Target: Group-specific protein from the *Bacillus cereus* group (possibly one domain of it): MNSFKVFIALKDGKYLEVEENMIKLNREQYFSCLSNSLITESFINVGHLFICVDEIQSIQVFSTGGTVENDNL

Starting binder, a nanobody, with both chains numbered sequentially from 1: QVKLQQSGGGLVQPGGSLRLSCAASESVSGLYLMGWYRQAPGNQRELVATILVTGVINYADSVKGRFTISRDNAKNTVYLQMNNLEPGDTAVYYCNLAVYRGLRITNDYWGQGTQVTVSS

The structures and binding outcomes described here all came out of a computer model; none was measured in a laboratory.

## Candidate 1: L31I and R101Q

L31I with R101Q: a better binder, by prediction, and so the new incumbent. The first mutation was in CDR1, the second in CDR3. Leu31 of the binder had rested against the target's Cys33, whereas Ile31 settled against the target's Asn36. Arg101 had only grazed the target's Glu41, and Gln101 found no lasting partner at all. Elsewhere, the backbone of the binder's Ile57 gave up a hydrogen bond to the target's Asn26. These contacts do not explain the gain, and the two mutations were not separated.

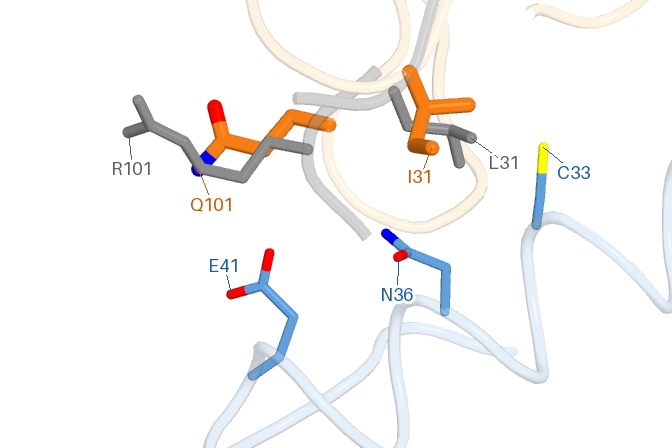
Close-up of L31I and R101Q with target residues Cys33, Asn36 and Glu41; the old side chains are gray, the new ones orange and the target's residues blue. These views use one predicted model apiece and draw its polar contacts as dashes; some don't hold up in repeat predictions, and the text doesn't count them.

## Candidate 2: T54L and R104N

Annotation for T54L plus R104N: affinity-reducing, as predicted. The incumbent stayed in place. In CDR2, Thr54 had hydrogen-bonded to the target's Ser32; Leu54 merely leaned on that serine. In CDR3, Arg104 had formed a salt bridge with the target's Glu20, and its side chain had also hydrogen-bonded to the backbone of Gly47. Asn104 kept neither. Ala98 gained contact with the target's Lys24, while Ile31 lost Asn36. A likely reason for the decline is that asparagine, being uncharged, could not replace arginine's pairing with Glu20, though T54L may have contributed.

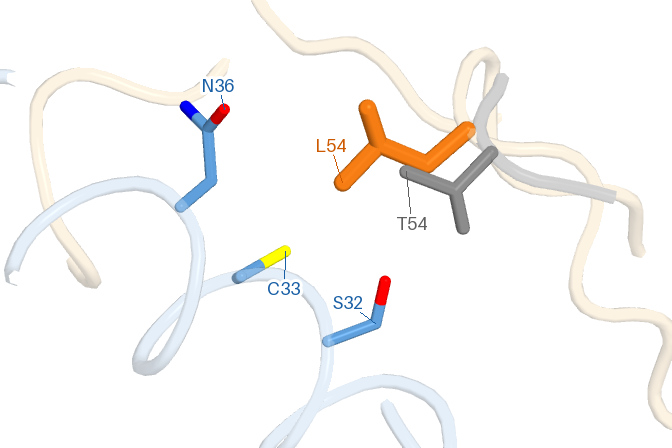
Close-up of T54L with target residues Ser32, Cys33 and Asn36.

## Candidate 3: L103I and R104Y

Variant L103I, R104Y on the binder; predicted affinity decreased relative to the incumbent, which was retained. Both positions were in CDR3. Leu103 had nestled among the target's Tyr30, Cys33 and Leu34. Ile103 kept Tyr30 and Leu34 but exchanged Cys33 for Glu20. Tyr104 lay against the target's Asn45, and Arg104's links to Glu20 and Gly47 disappeared. The missing positive charge opposite Glu20 probably hurt, since tyrosine is neutral, but the pair did not show how much L103I mattered.

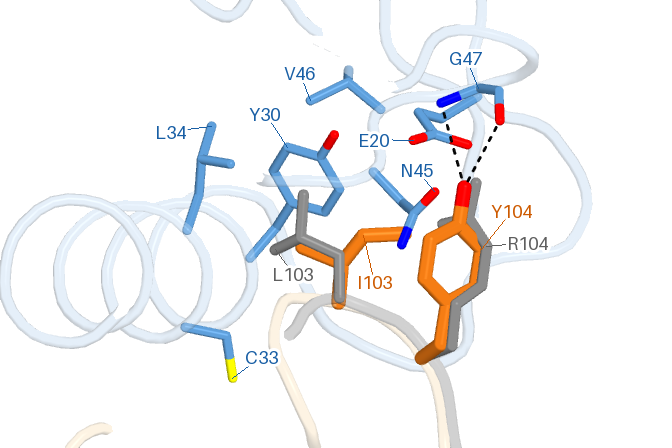
Close-up of L103I and R104Y with target residues Glu20, Tyr30, Cys33, Leu34, Asn45, Val46 and Gly47.

## Candidate 4: L33I and I105L

Relative to the incumbent, L33I with I105L made the predicted interaction with the target weaker, and neither mutation was kept. In CDR1, Ile33 covered the target's Leu25 just as Leu33 had. In CDR3, position 105 moved from the target's Lys24 to its Ile23. The whole binder also shifted: Ile31 exchanged Asn36 for Cys33, Ala98 reached Lys24, Tyr100 reached Met22, and Leu103 let go of Leu34. With contacts both gained and lost, the model offered no clear reason for the decline.

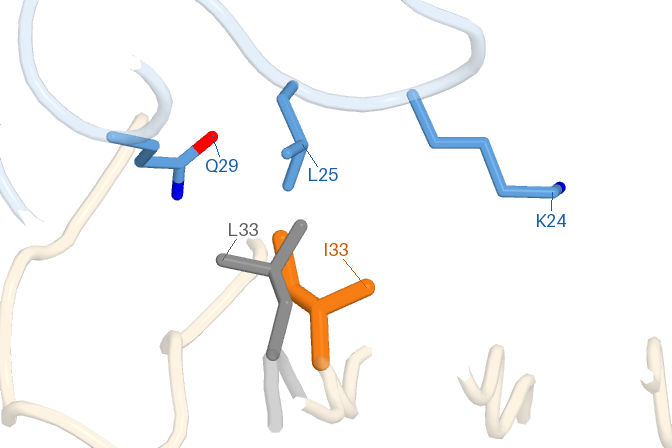
Close-up of L33I with target residues Lys24, Leu25 and Gln29.

## Candidate 5: I31M and G102A

With the binder acquiring I31M and G102A, the complex with the target was predicted to be more stable, and this candidate became the incumbent. In CDR1, Ile31 had touched only the target's Asn36, while Met31 covered both Cys33 and Asn36. In CDR3, Gly102 had sat loosely near Cys33, Ser37 and Glu41. The backbone of Ala102 now hydrogen-bonded to Glu41 and Asn45, including a backbone-to-backbone bond with Asn45. Ala98 also met Lys24, and Leu103 added Ile44. Methionine's longer side chain may have helped it span two target residues, but the gain belonged to the pair.

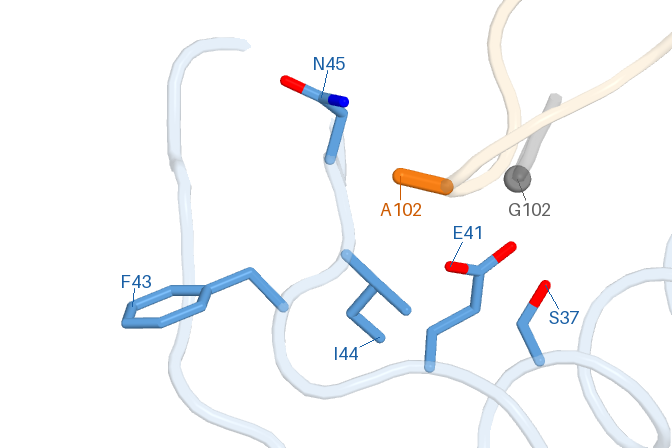
Close-up of G102A with target residues Ser37, Glu41, Phe43, Ile44 and Asn45.

## Candidate 6: M31F and I57T

In this model, M31F together with I57T appeared to leave the binder no better or worse at binding the target, so the incumbent stood. Phe31 in CDR1 kept the target's Cys33 and Asn36 and added Ser32. In CDR2, Ile57 had been only loosely placed near Asn26 and Gln29; the backbone of Thr57 hydrogen-bonded to Asn26. Tyr100 gained Cys33, but Leu52 lost it, and Ala98 lost Lys24. Phenylalanine is also large and apolar, which may be why it could stand in for methionine.

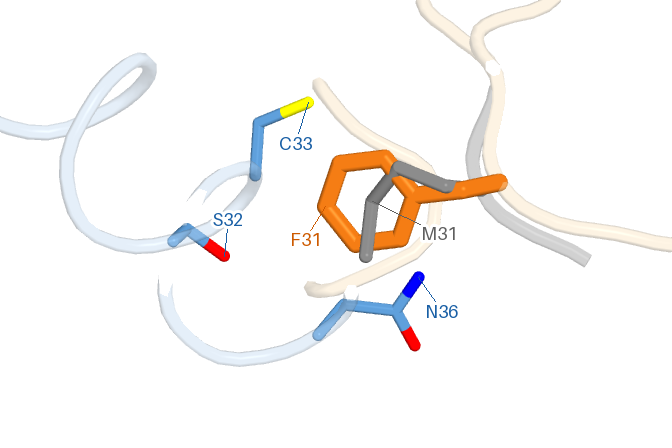
Close-up of M31F with target residues Ser32, Cys33 and Asn36.

## Candidate 7: L33H and T50Q

L33H with T50Q: a far worse binder, by prediction. The incumbent was unchanged. Leu33 in CDR1 had covered the target's Lys24 and Leu25, but His33 only skimmed Leu25. In CDR2, Gln50 preserved Thr50's hydrogen bond to the target's Gln29, and its side chain added another to the backbone of Lys24. Elsewhere, Asn58 lost its hydrogen bond to Asn26, and Ala98 lost Lys24. The more polar histidine was probably a poorer match for Leu25 than leucine had been, and the extra hydrogen bond did not rescue the pair.

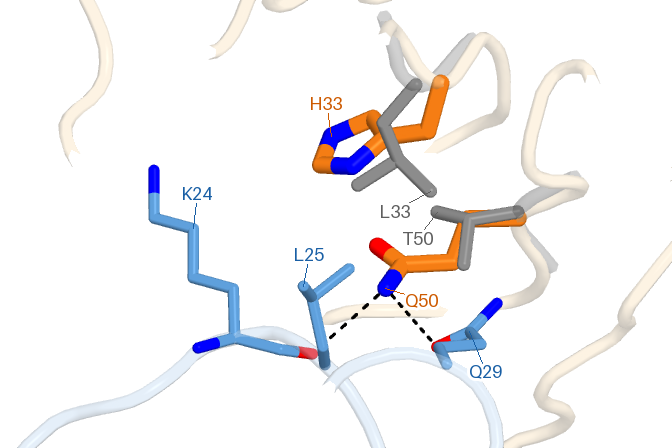
Close-up of L33H and T50Q with target residues Lys24, Leu25 and Gln29.

## Candidate 8: L33I and Y100V

Annotation for L33I plus Y100V: affinity-neutral, as predicted. The incumbent was kept. Ile33 in CDR1 held on to the target's Leu25 but not to Lys24. In CDR3, Tyr100 had rested on Leu25, while the smaller Val100 turned up against Cys33. Both replacements were apolar, which may be why the surface tolerated them, at least as a pair.

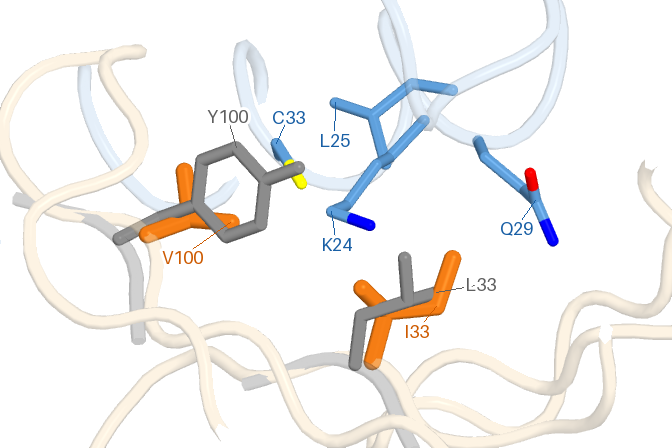
Close-up of L33I and Y100V with target residues Lys24, Leu25, Gln29 and Cys33.

## Candidate 9: L52K and Q101D

Variant L52K, Q101D on the binder; predicted affinity greatly decreased relative to the incumbent, which remained. Leu52 in CDR2 had been packed against the target's Gln29 and Cys33, and Gln101 in CDR3 had hovered near Glu41. The model could not place this variant reliably, so its new contacts cannot be read. One plausible reason is that lysine's charge did not suit a spot where leucine had made apolar contact. Q101D may also have played a part.

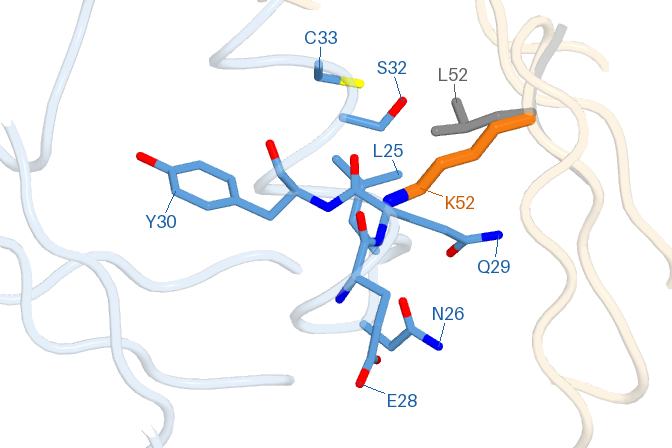
Close-up of L52K, with the variant laid onto the earlier design's pose, and target residues Leu25, Asn26, Glu28, Gln29, Tyr30, Ser32 and Cys33.

## Candidate 10: L33F and N58E

Relative to the incumbent, L33F with N58E made the predicted interaction with the target weaker, and the mutations were dropped. Phe33 in CDR1 covered the target's Lys24 and Leu25, as Leu33 had. In CDR2, Asn58 had both touched and hydrogen-bonded to the target's Asn26; Glu58 kept the touch but lost the bond. Tyr37, in the framework, reached Lys24 as Ala98 let it go. These contacts do not settle which mutation did the harm.

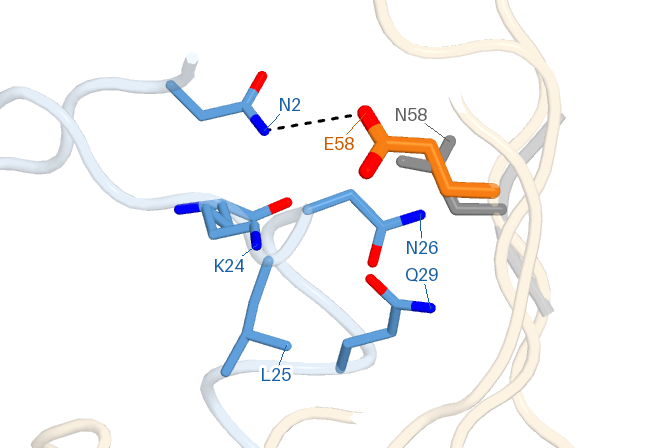
Close-up of N58E with target residues Asn2, Lys24, Leu25, Asn26 and Gln29.

## Candidate 11: I57D and A98V

With the binder acquiring I57D and A98V, the complex with the target was predicted to be as stable as before. The incumbent held. Asp57 in CDR2 sat as loosely beside the target's Asn26 and Gln29 as Ile57 had. In CDR3, Val98 kept Ala98's contact with Lys24. Tyr100 and Ile105 both picked up the target's Ile23. Because residue 57 was so lightly engaged, exchanging an apolar side chain for a charged one may have cost little there.

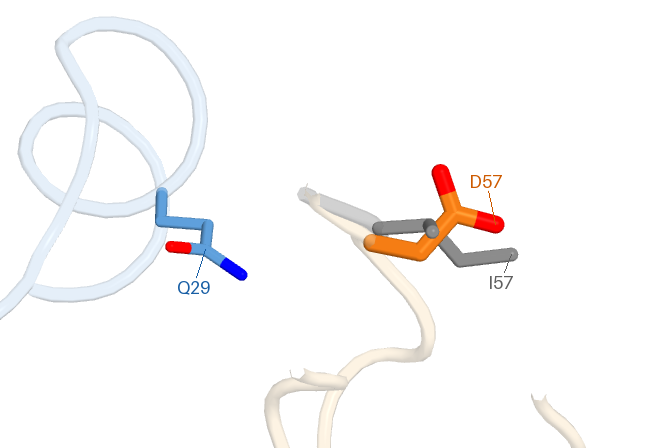
Close-up of I57D with target residue Gln29.

## Candidate 12: I57R and N58G

In this model, I57R together with N58G appeared to leave the binder no better or worse at binding the target, and the incumbent was retained. Both positions were in CDR2. The backbone of residue 57, now arginine, hydrogen-bonded to the target's Asn26. Asn58's own bond and close contact with Asn26 were lost, leaving Gly58 loosely beside Asn26 and Gln29. Glycine has no side chain with which to replace them; the new backbone bond next door may have made up the difference.

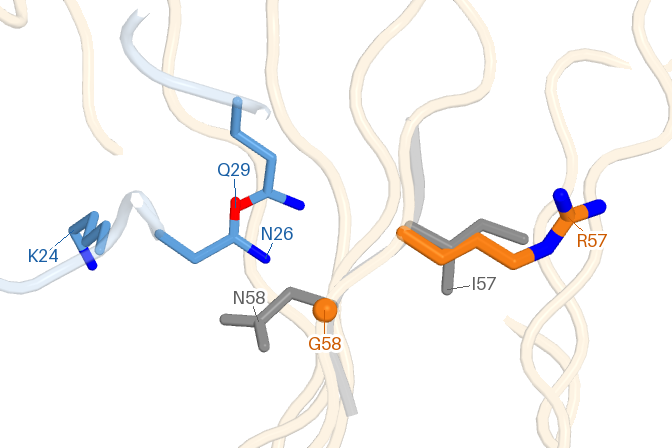
Close-up of N58G and I57R with target residues Lys24, Asn26 and Gln29.

## Candidate 13: N96D and L103G

N96D with L103G: no change in binding, by prediction, so the incumbent carried on. Both were CDR3 mutations. Asn96 had hydrogen-bonded to the target's Lys24, and Asp96 formed a salt bridge with it. Leu103 had been packed among Tyr30, Cys33, Leu34 and Ile44; Gly103 had only glancing contact with Glu20, Met22, Ser37 and Asn45. Tyr100 gained Cys33, while Ala102's backbone exchanged its bond to Glu41 for one to Ser37, and Ala102 came to lie against Glu41. The opposite charges of Asp96 and Lys24 may have offset the loss of leucine's contacts.

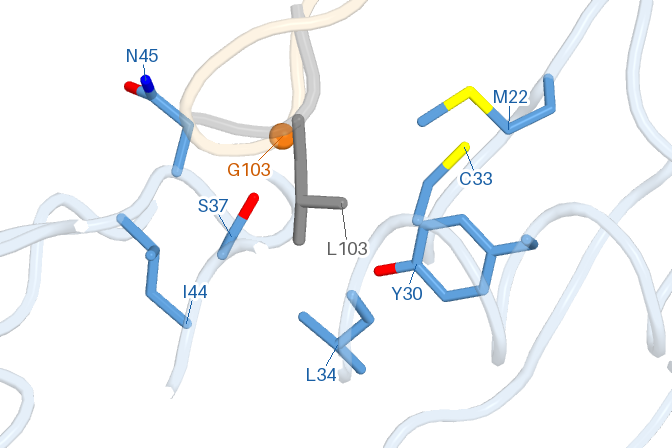
Close-up of L103G with target residues Met22, Tyr30, Cys33, Leu34, Ser37, Ile44 and Asn45.

## Candidate 14: M31G and N58W

Annotation for M31G plus N58W: strongly affinity-reducing, as predicted. The incumbent was untouched. Met31 in CDR1 had covered the target's Cys33 and Asn36, and Asn58 in CDR2 had hydrogen-bonded to Asn26. No trustworthy placement emerged for the variant, so neither replacement's contacts are known. Glycine's lack of a side chain offers one likely reason, since nothing remained to fill methionine's place, but the bulky Trp58 could equally have been at fault.

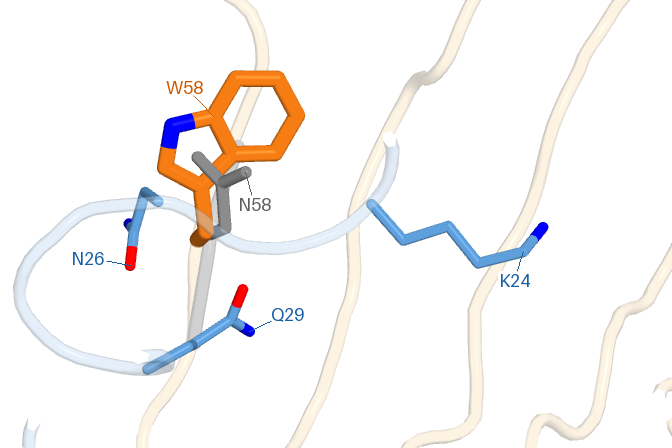
Close-up of N58W, with the variant laid onto the earlier design's pose, and target residues Lys24, Asn26 and Gln29.

## Candidate 15: V53S and I105P

Variant V53S, I105P on the binder; predicted affinity increased relative to the incumbent, whose place it took. Neither Val53 nor Ser53, in CDR2, made lasting contact with the target. In CDR3, Ile105 had rested on Lys24, but Pro105 touched nothing steadily. The gains lay in the framework, where Tyr37 met the target's Lys24 and Leu73, and Arg45 met Leu73. Ala98 lost Lys24. The mutated residues' own contacts do not explain the improvement; the added framework contacts may have contributed.

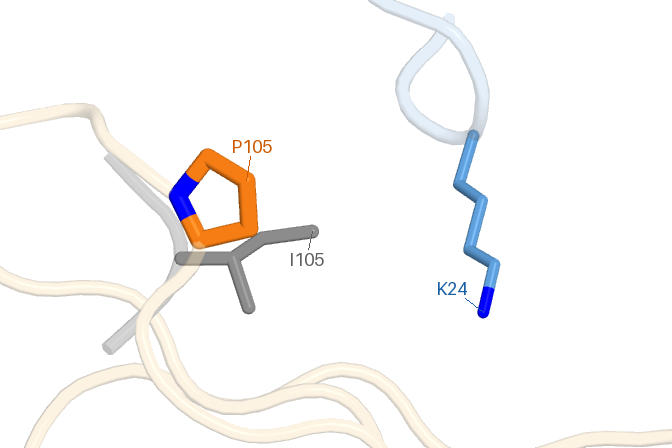
Close-up of I105P with target residue Lys24.

## Candidate 16: Y100G and L103I

Relative to the incumbent, Y100G with L103I made the predicted interaction with the target much weaker, and the incumbent stayed. Both mutations were in CDR3. Tyr100 had covered the target's Leu25; Gly100 touched nothing steadily. Ile103 moved onto Leu25, abandoning Leu103's partners Tyr30, Cys33, Leu34 and Ile44. Thr50's backbone gained a hydrogen bond to Gln29, but Leu33 lost Lys24, and Tyr37 lost both Lys24 and Leu73. Without a side chain, Gly100 could not supply the contact that tyrosine had made, which probably accounts for part of the damage.

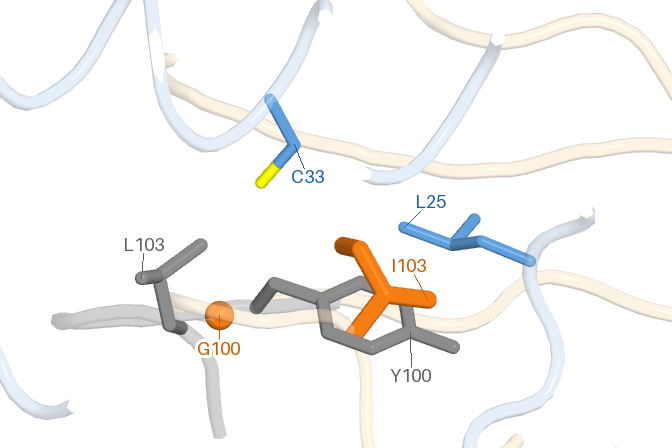
Close-up of L103I and Y100G, with the old binder laid onto the new pose, and target residues Leu25 and Cys33.

## Candidate 17: L33E and L103G

With the binder acquiring L33E and L103G, the complex with the target was predicted to be far less stable. The incumbent survived. Glu33 in CDR1 still touched the target's Leu25 and added a hydrogen bond to Gln29, but it lost Lys24. In CDR3, Gly103 made only passing contact with Met22, Ser37 and Asn45 in place of leucine's packing. Tyr100 gained Cys33. A charged glutamate was probably a poor partner for the apolar Leu25, although the loss of Leu103 may have hurt as well.

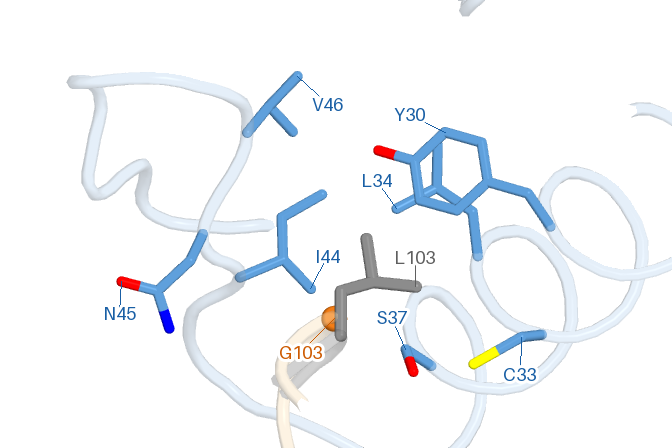
Close-up of L103G with target residues Tyr30, Cys33, Leu34, Ser37, Ile44, Asn45 and Val46.

## Candidate 18: L52Y and R104G

In this model, L52Y together with R104G appeared to leave the binder far worse at binding the target, and the incumbent was kept. Leu52 in CDR2 had lain against the target's Gln29, Ser32 and Cys33. Arg104 in CDR3 had its salt bridge with Glu20, contact with Asn45 and a side-chain hydrogen bond to Gly47's backbone. The variant could not be placed dependably. Glycine certainly could not supply arginine's charge, a probable part of the loss, but L52Y was not tested apart from it.

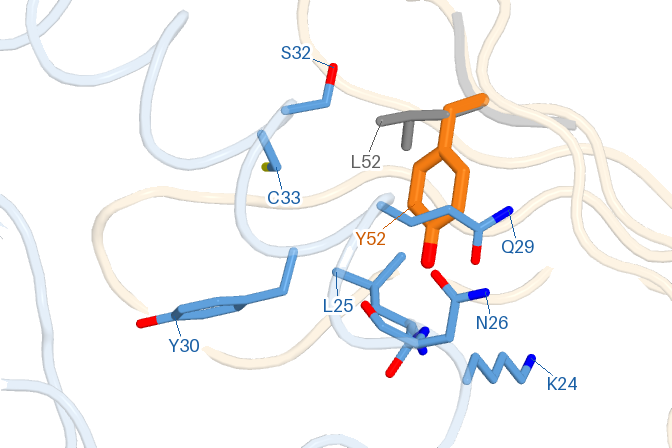
Close-up of L52Y, with the variant laid onto the earlier design's pose, and target residues Lys24, Leu25, Asn26, Gln29, Tyr30, Ser32 and Cys33.

## Candidate 19: A98S and R104N

A98S with R104N: a far worse binder, by prediction, and the incumbent remained. Both positions were in CDR3. Ala98 had been only near the target's Lys24, and Ser98 hydrogen-bonded to it. Asn104 kept no more than a faint contact with Asn45, losing Glu20 and Gly47. Ala102's backbone bonds with Asn45 disappeared too, and Leu103 lost Ile44. The new serine bond evidently did not compensate; the loss of arginine's charge opposite Glu20 was the likelier cause.

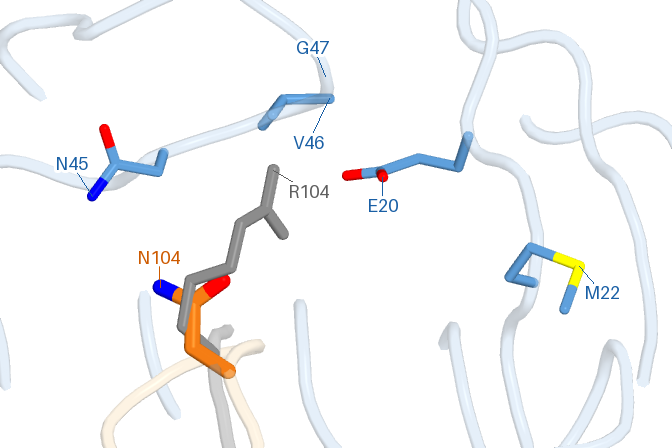
Close-up of R104N with target residues Glu20, Met22, Asn45, Val46 and Gly47.

## The final design

The overall best was candidate 15, which carried L31M, R101Q, G102A, V53S and I105P relative to the start and was predicted to bind far better than it: QVKLQQSGGGLVQPGGSLRLSCAASESVSGMYLMGWYRQAPGNQRELVATILSTGVINYADSVKGRFTISRDNAKNTVYLQMNNLEPGDTAVYYCNLAVYQALRPTNDYWGQGTQVTVSS

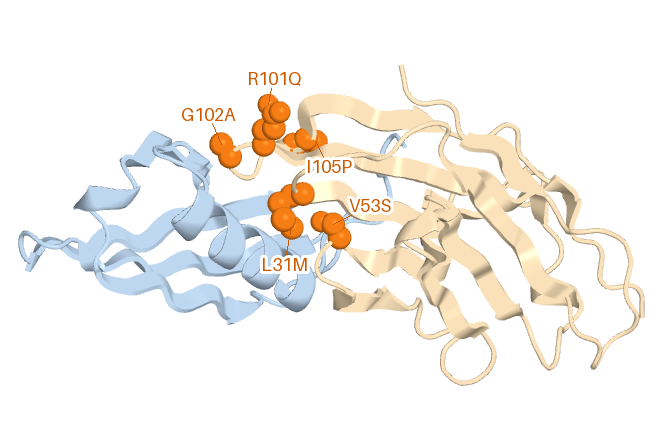
The whole final complex, with the target pale blue, the binder pale orange and the side chains that differ from the start shown as orange spheres.

## What this target wants from a binder

The predictions favored a binder with an apolar center and well-placed charges around it. Arg104 was the clearest charged position: it paired with the target's Glu20, and every candidate that replaced it, with asparagine, tyrosine or glycine, was predicted to be worse. Each carried a second mutation, so the evidence is strong but not clean. On the other side, the target's Lys24 favored acidic or polar partners. Asp108 formed a salt bridge with it and was never varied; Asn96 hydrogen-bonded to it, and aspartate was tolerated there alongside L103G.

The apolar contacts came mainly from positions 31, 33, 52, 100 and 103. Position 31 suited methionine, with phenylalanine about as good in its pair, while glycine appeared in a far worse one. Position 33 faced Leu25 and favored leucine; isoleucine and phenylalanine gave mixed or poorer results in pairs, and histidine and glutamate appeared only in far worse ones. Leu52 was best left alone, since lysine and tyrosine both featured in large losses. Position 100 accepted valine in one pair, but glycine accompanied a large loss. Leu103 had the broadest apolar contact, yet glycine there was neutral in one pair and far worse in another, so its importance depended on its surroundings or partner.

Around the edge, Thr50 and Thr54 offered hydrogen bonds to Gln29 and Ser32. Position 57 was permissive. Asn58 bonded to Asn26, but glycine was tolerated beside I57R, whereas glutamate and tryptophan appeared in losing pairs. Ala102 and Pro105 arrived in improved pairs, without proof of their separate worth.

The predictions therefore favored keeping Arg104, preserving apolar side chains opposite Leu25 and Cys33, and avoiding charge at positions 33 and 52. They also cautioned against counting on one new hydrogen bond to repay the loss of an established contact.